Editing an antibody Fv against Actinomyces thioredoxin

A tryptophan sits on a loop just ahead of the active-site cysteine pair of thioredoxin from Actinomyces, a small redox protein. The binder, an antibody Fv, covers this ring and the neighbouring loops and strands. All structures and binding effects here come from computer modelling, and none is measured.

Target: MPHCKALRGDDFEVAVAASELPVVVDFWAAWCGPCRQIAPAVEELAQEMQAQARFYKVDVDANPDIARMHGIKTIPTFLVFRGNQVVHRFGGARPKAAMRQEILRTLR

Starting design: VH: QVQLQQSAAELARPGASVKMSCKASGYTFTDYAMHWIKQRPGQGLEWIGYIQPEFDFTEYNQKFRDKTTLTADKSSSTAYMQLSSLTSEDSAVYYCARFDFLRRSFDYWGQGTLVTVSA VL: QAVVTQESALTTSPGETVTLTCRSSTGAVITKKSANWVQEKPDHLFTGLIGGTSNRVPGVPARFSGSLIGDKAALTITGAQTEDEAIYFCALGGMGGLVFGGGTKLTVL

A model of the two together, with the target as the first chain:
Amino acid sequence: MPHCKALRGDDFEVAVAASELPVVVDFWAAWCGPCRQIAPAVEELAQEMQAQARFYKVDVDANPDIARMHGIKTIPTFLVFRGNQVVHRFGGARPKAAMRQEILRTLR
Amino acid sequence: QVQLQQSAAELARPGASVKMSCKASGYTFTDYAMHWIKQRPGQGLEWIGYIQPEFDFTEYNQKFRDKTTLTADKSSSTAYMQLSSLTSEDSAVYYCARFDFLRRSFDYWGQGTLVTVSA
Amino acid sequence: QAVVTQESALTTSPGETVTLTCRSSTGAVITKKSANWVQEKPDHLFTGLIGGTSNRVPGVPARFSGSLIGDKAALTITGAQTEDEAIYFCALGGMGGLVFGGGTKLTVL
Repeated sequence: MPHCKALRGDDFEVAVAASELPVVVDFWAAWCGPCRQIAPAVEELAQEMQAQARFYKVDVDANPDIARMHGIKTIPTFLVFRGNQVVHRFGGARPKAAMRQEILRTLR
Repeated sequence: QVQLQQSAAELARPGASVKMSCKASGYTFTDYAMHWIKQRPGQGLEWIGYIQPEFDFTEYNQKFRDKTTLTADKSSSTAYMQLSSLTSEDSAVYYCARFDFLRRSFDYWGQGTLVTVSA
Repeated sequence: QAVVTQESALTTSPGETVTLTCRSSTGAVITKKSANWVQEKPDHLFTGLIGGTSNRVPGVPARFSGSLIGDKAALTITGAQTEDEAIYFCALGGMGGLVFGGGTKLTVL
């Protein structure tokens, strides 16, 4: 079972709002080369950081309303949530260590 | 009106560098990736790479990775491409083109910058 | 590396329907490689027509449509007009890893 789980439709709001941990959401699409390039590293982070954050991914082709609602204008884009609030966003196909640092800054 | 206005033609010697610009207007610059495309006579189009101004992130076609540097200045809504170590193979017209994430399309193109490399 | 193949030239007449095609040499799944169609008119005037295989750029006339036909991306012009005489490039690969075809010169007589 992957540690970075796919979210769809109405599951998004429930999963994000119910989490006691910060939630990292990877917005991606199958046609996005950079998204596919970093997917293994995102899964590794999800496994390694599972005590610190919950990881999900959202396919923007399957969920265009979620992407629009959160102002996703390029991919890959990562949003970090605490409760229902976005506390950080970052993007681009970055090295695993750089992505980890972006997430860690939100853990205080 | 979305417009991409590119800088004037460049004449350069082999081994030199040139830096060209693509000034965007009529939209929010950081909302769109800017791609660069090379056109040589009789050779069609080659994709060079793009810059994502929101995150200052670049991706290059491997063929051009050691040849090109893509940058952007958000305050002036201008993307730049620098070509280094010029050879005759670099003589071409270079275009910037905007990528629309929602439609996955290259909807607006600049008018092109001609680079001529002559000994 | 994939090669993207297009017809080198096509001829049509005003009012006719013409279809241009675009395929990858590797037979790659088109749904994972968005197709783009771009028009070049004289004096290096480029405009986008279609992205994401079928999404028309706003302002592009409705006679232009994009689709898949078998393993190829297709640009169909329904009711061609003399102003549609141009070179049409397709590109496969979506956002990154983009490869352009050699272009199709469309003549409208």

H: and L: mark the binder's heavy and light chains, each numbered sequentially, and residues without a prefix are the target's. At the start, CDR-H3 and L:Met95 gather around Trp31, while CDR-H2 lies along the stretch from Arg89 to Arg94.

The first mutant carries H:Phe101→Leu in CDR-H3, where the phenyl ring rests against Trp31, Val60 and Ile72 through Ile75. Predicted binding is about the same, and the edit is not kept. Leucine misses Val60 but reaches the rest of the patch, so an aromatic ring seems dispensable here.

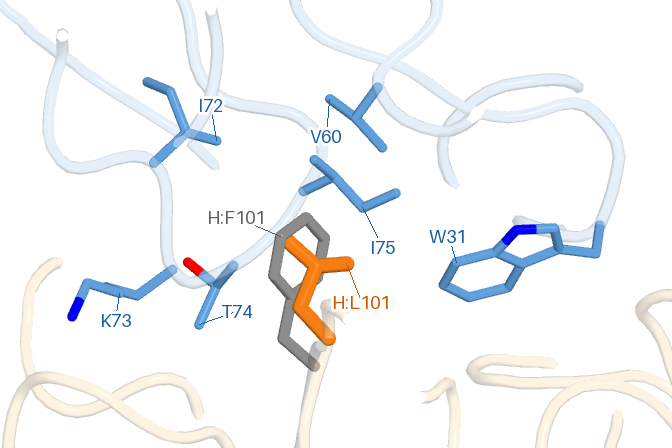
H:Phe101→Leu near Trp31, Val60 and Ile72 through Ile75, with the old side chain in gray, the new one in orange and target residues in blue. Each close-up shows one of several predicted models, with close polar atoms joined by dashes; the description keeps to bonds found in a majority of the models.

Next comes H:Ala33→Ile in CDR-H1, where alanine has no lasting contact with the target. The edit is predicted to improve binding, and this becomes the best design so far. Isoleucine reaches Thr74, probably filling space that a methyl group leaves empty. Nearby contacts shift: H:Phe55 leaves Thr74, H:Phe101 leaves Ile72, and L:Met95 replaces H:Glu59 against Pro34.

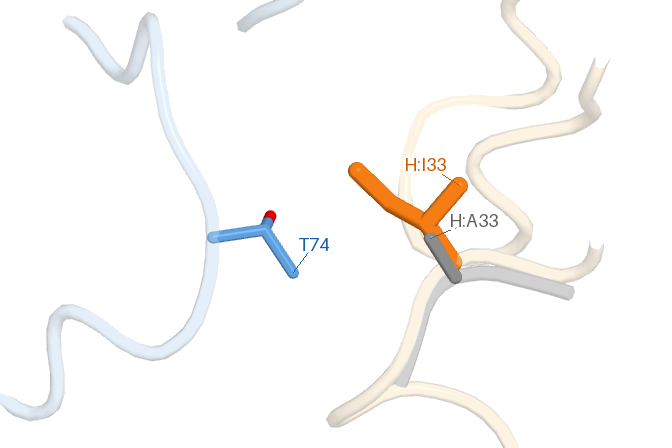
H:Ala33→Ile beside Thr74.

On this new background, H:Phe101→Leu is paired with L:Gly94→Thr in CDR-L3. The phenylalanine touches Trp31, Val60, Lys73 and Ile75, and the glycine grazes Trp31. The mutant comes out far behind in the prediction, with no reliable placement on the target. Since leucine was tolerated earlier, suspicion falls on the threonine, though neither edit is tested alone on this background.

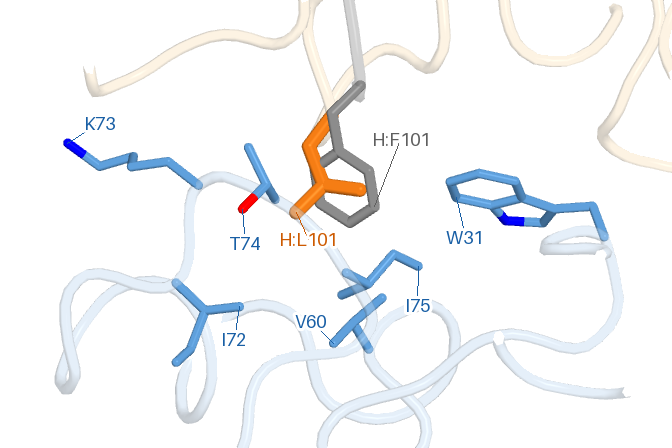
H:Phe101→Leu near Trp31, Val60 and Ile72 through Ile75.

H:Phe55→Tyr adds a hydroxyl to a CDR-H2 ring that lies against the strand residues Thr77, Phe90 and Gly91. The predicted effect is negative, and phenylalanine stays. Tyrosine keeps Phe90, Gly91 and a backbone hydrogen bond to Arg94, and now hydrogen-bonds to Thr77, but the salt bridge from H:Glu54 to Arg89 disappears. Accommodating the hydroxyl may shift the loop, costing more than the new bond returns.

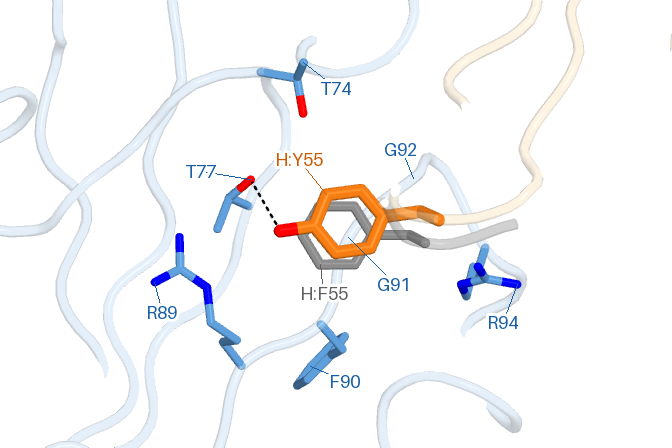
H:Phe55→Tyr among Thr77, Arg89, Phe90, Gly91 and Arg94.

Another mutant combines H:Phe55→Trp, H:Phe101→Pro and L:Gly96→Leu. The phenylalanines cover the strand patch and the Trp31 patch respectively, while the glycine only brushes Pro34. It ranks far worse, and no convincing complex emerges. A larger ring, a constrained CDR-H3 backbone and added bulk in CDR-L3 could each disturb the fit, and their effects cannot be separated.

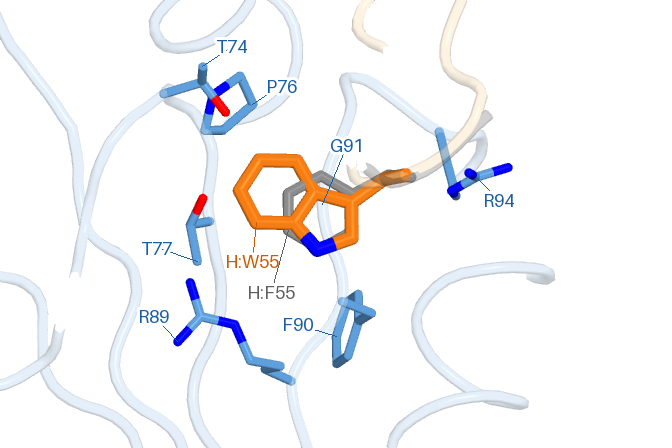
H:Phe55→Trp near Thr77, Phe90 and Gly91, with the mutant laid onto the earlier design's pose.

H:Phe101→Ile and H:Arg104→His change two CDR-H3 residues that touch Trp31, of which the arginine also forms a salt bridge with Asp61. This mutant is predicted to bind more weakly and is dropped. Isoleucine touches Trp31, Lys73 and Thr74 but misses Val60 and Ile75, while histidine hydrogen-bonds to Trp31 and Asp61. Trading a charge pair for a mostly neutral side chain may be the cost, as may the altered packing, even though H:Asp31 gains a salt bridge to Lys73.

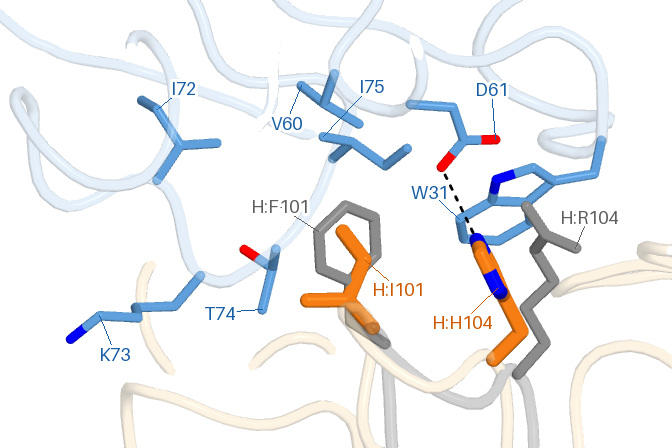
H:Phe101→Ile and H:Arg104→His near Trp31, Val60, Asp61 and Lys73 through Ile75.

H:Phe57→Ser, H:Phe101→Thr and H:Arg103→Lys are tried together. H:Phe57 lies over Gly92, Ala93 and Arg94, H:Phe101 covers its patch beside Trp31, and H:Arg103 has no stable contact. The predicted effect is large and positive, and all three edits enter the best design so far.

Serine stays against Gly92 and hydrogen-bonds to the Ala93 backbone, threonine touches Trp31, Thr74 and Ile75, and lysine remains out of contact. H:Leu102 now reaches Val60, and H:Phe55 reaches Arg89 while giving up its bond to Arg94. Smaller side chains may let both loops settle closer, with serine suiting the exposed backbone, but no single edit can take the credit.

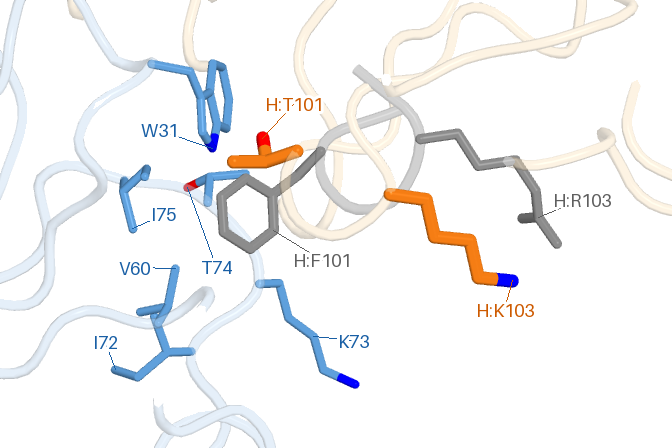
H:Phe101→Thr and H:Arg103→Lys, with Trp31, Val60 and Ile72 through Ile75.

The next mutant has H:Phe55→Gln, L:Lys32→Phe and L:Met95→Trp. The phenylalanine touches Thr77 and Arg89 through Gly91, the CDR-L1 lysine skims Trp31, and the methionine lies against Trp31 and Pro34. These edits are predicted to impair binding severely, leaving the position of the Fv uncertain. Removing a nonpolar ring from the strands while crowding rings in beside Trp31 may upset both sides of the interface.

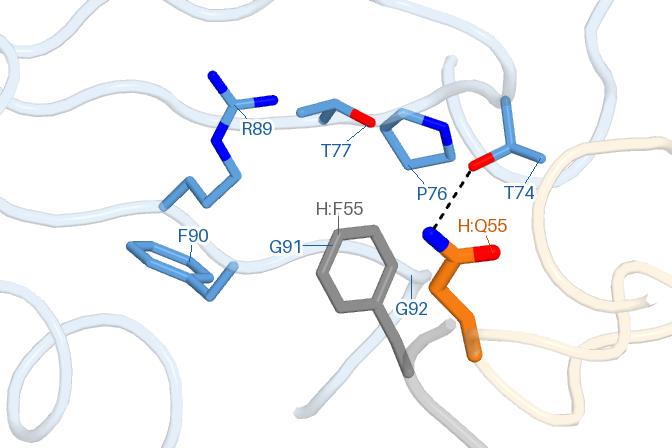
H:Phe55→Gln near Thr77 and Arg89 through Gly92.

H:Phe55→Trp and H:Ser57→Arg enlarge the ring on the strands and the serine that meets Gly92 and Ala93. The pair comes out behind in the prediction and is not kept. Arginine preserves the serine's contacts, but tryptophan holds only Phe90 and Gly91. H:Ile33 and H:Gln52 stop packing against Thr74, and the H:Glu54 salt bridge breaks, suggesting that the added bulk pushes CDR-H2 out of place.

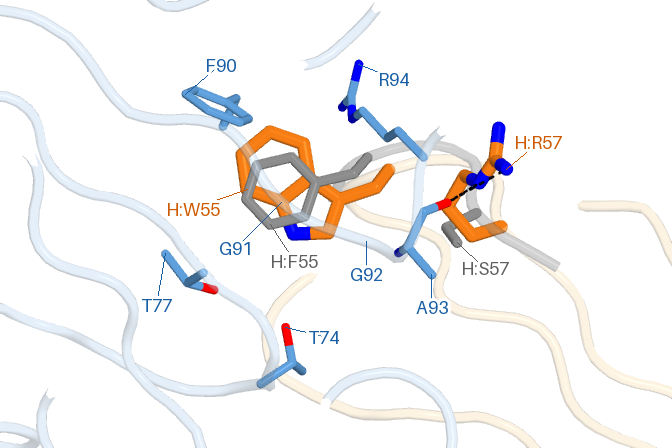
H:Phe55→Trp and H:Ser57→Arg near Thr77 and Phe90 through Arg94.

H:Asp31→Glu, L:Lys32→Arg and L:Gly94→Val alter an aspartate resting on Lys73 and two light-chain residues at the edge of Trp31. The mutant ranks much worse. Glutamate still touches Lys73, arginine finds no lasting partner, and valine just reaches Arg36. Despite some new heavy-chain contacts, H:Phe55 leaves Arg89 and L:Met95 loses both Trp31 and Pro34. The neighbouring valine could be displacing the methionine, although this mutant cannot establish that.

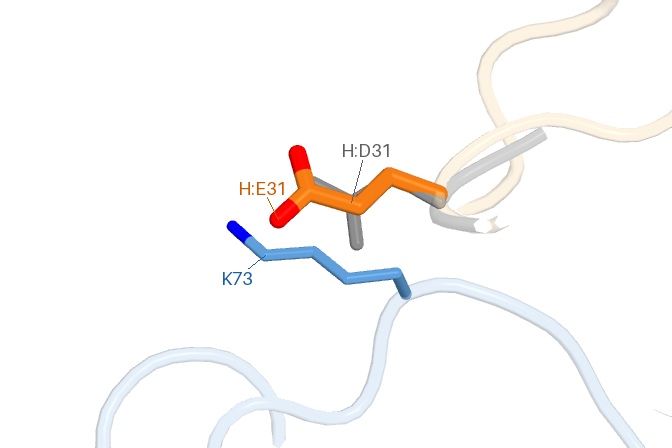
H:Asp31→Glu beside Lys73.

H:Ser105→Asp puts a charge on a CDR-H3 position with no regular target contact. The prediction is essentially unchanged, so serine is retained. Aspartate also stays clear of the target, which probably explains the tolerance. A backbone hydrogen bond appears between L:Met95 and Trp31 without any evident benefit.

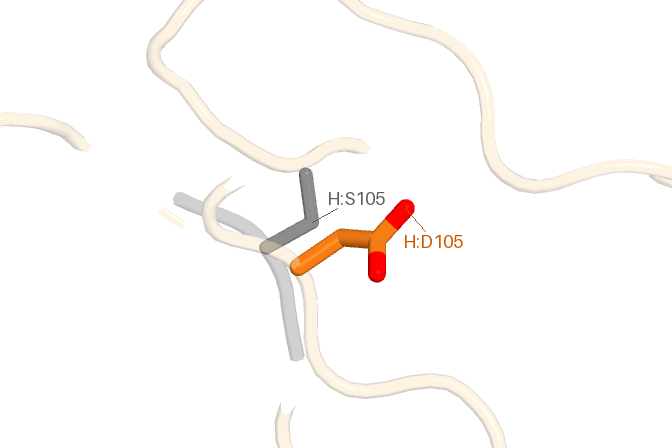
H:Ser105→Asp, with no target residue close enough to be drawn.

H:Phe55→Arg and H:Leu102→Ser replace the ring on the strands and the leucine against Val60. This mutant is predicted to bind far more weakly, and the model offers no dependable pose. Both edits remove nonpolar packing, and the arginine would bring positive charge near Arg89, so either could be responsible.

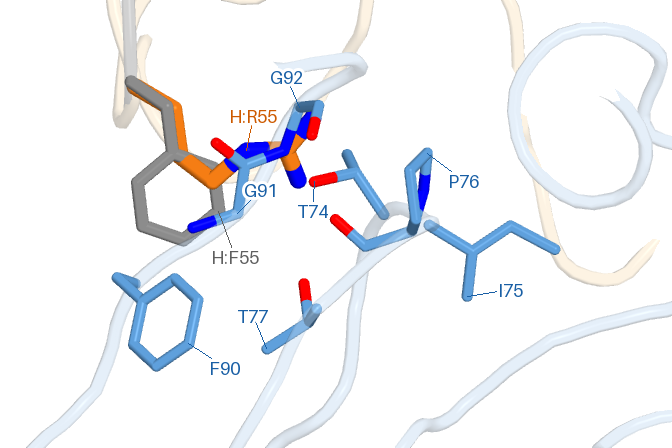
H:Phe55→Arg near Thr77, Phe90 and Gly91, with the mutant laid onto the earlier design's pose.

H:Asp31→His, H:Gln52→Asp and H:Phe55→Ile come next. The aspartate touches Lys73, the glutamine packs against and hydrogen-bonds to Thr74, and the phenylalanine covers the strands. The predicted effect is strongly negative. The Fv docks differently, with histidine hardly reaching Lys73, the new aspartate forming a salt bridge to it, and isoleucine out of steady contact. The original orientation seems to depend on some of the contacts removed.

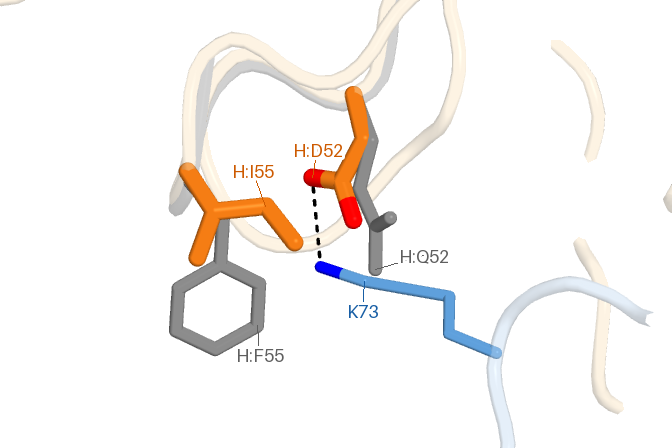
H:Phe55→Ile and H:Gln52→Asp with Lys73, the old binder laid onto the new pose.

Another mutant joins H:Glu54→Met, H:Ser57→Arg and H:Phe99→Trp. The glutamate pairs with Arg89, the serine bonds to the Ala93 backbone, and the CDR-H3 phenylalanine leans on Trp31. It falls far behind in the prediction. Methionine only grazes Thr74, arginine keeps Gly92 without the hydrogen bond, and tryptophan makes no stable contact. H:Phe55 also leaves Thr77 and Arg89, and H:Leu102 leaves Val60, so lost charge pairing and extra bulk probably loosen the fit broadly.

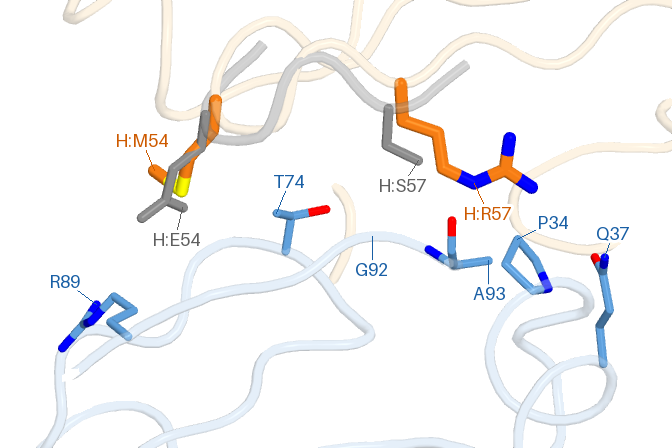
H:Ser57→Arg and H:Glu54→Met, with Thr74, Arg89, Gly92 and Ala93.

L:Gly94→Ile is made alone, at the glycine that brushes Trp31. It is predicted to impair binding greatly, and glycine stays. Isoleucine scarcely reaches Arg36, and L:Met95 again loses Trp31 and Pro34, with H:Glu59 moving onto the proline. This single edit suggests that a beta-branched side chain here distorts CDR-L3 or lacks room, which also fits the threonine and valine mutants.

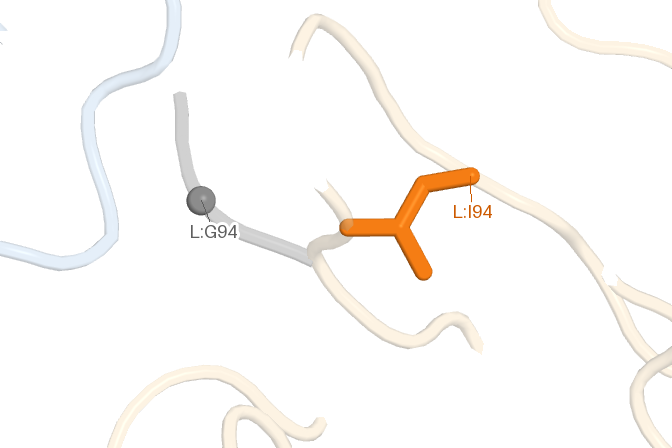
L:Gly94→Ile, with the old binder laid onto the new pose and no target residue close enough to be drawn.

H:Phe99→Leu and L:Lys32→Glu change a ring that packs against Trp31 and a lysine that barely reaches it. The mutant is predicted to bind more tightly, and both edits are kept. Leucine maintains the Trp31 contact, while glutamate lies against Ala30 and Arg36 and forms a salt bridge with that arginine. H:Gln52 also gains a hydrogen bond to the Ile75 backbone, and L:Met95 a backbone bond with Trp31. Reversing the charge near Arg36 is a plausible cause, but the leucine may contribute too.

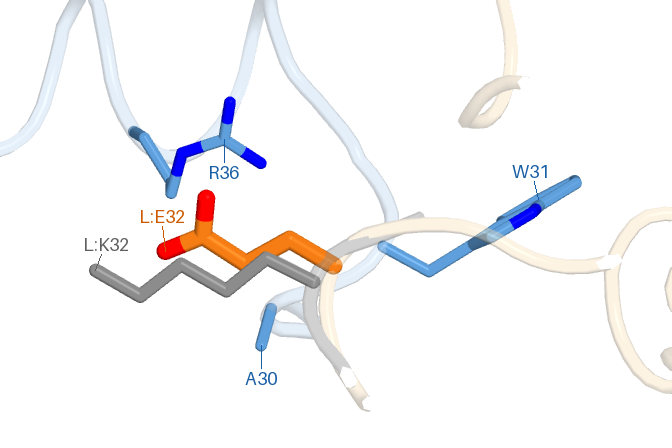
L:Lys32→Glu with Ala30, Trp31 and Arg36.

This mutant is the best overall, ranking far better than the start with a confidently predicted interface. It carries H:Ala33→Ile, H:Phe57→Ser, H:Phe99→Leu, H:Phe101→Thr, H:Arg103→Lys and L:Lys32→Glu.

Final design: VH: QVQLQQSAAELARPGASVKMSCKASGYTFTDYIMHWIKQRPGQGLEWIGYIQPEFDSTEYNQKFRDKTTLTADKSSSTAYMQLSSLTSEDSAVYYCARLDTLKRSFDYWGQGTLVTVSA VL: QAVVTQESALTTSPGETVTLTCRSSTGAVITEKSANWVQEKPDHLFTGLIGGTSNRVPGVPARFSGSLIGDKAALTITGAQTEDEAIYFCALGGMGGLVFGGGTKLTVL

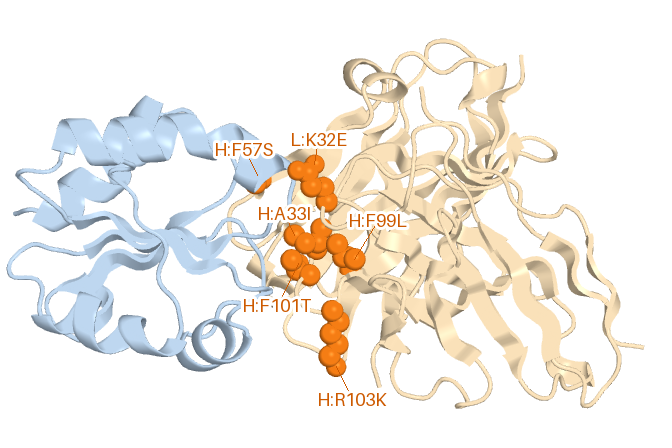
The whole final complex, with the target in pale blue, the binder in pale orange and side chains that differ from the start as orange spheres.

For this target, the predictions favor enclosing Trp31 with nonaromatic side chains: H:Leu99, L:Met95 and H:Arg104 pack against it, and L:Ser34 supplies a hydrogen bond. The neighbouring loops suit compact packing, with H:Ile33 on Thr74, H:Thr101 on Thr74 and Ile75, and H:Leu102 on Val60. Exposed backbone is met by polar groups, H:Gln52 at Ile75 and Pro76 and H:Ser57 at Ala93. The strand patch favors phenylalanine at H:55, where every mutant with a replacement ranks worse, although only tyrosine is tested alone.

Around the rim, the favored design matches charges: H:Asp31 with Lys73, H:Glu54 with Arg89, H:Arg104 with Asp61 and L:Glu32 with Arg36. The predictions argue against branched side chains in place of L:Gly94 and, less directly because the edits come in groups, against enlarging H:Ser57, putting tryptophan beside Trp31 or giving up these charge pairs.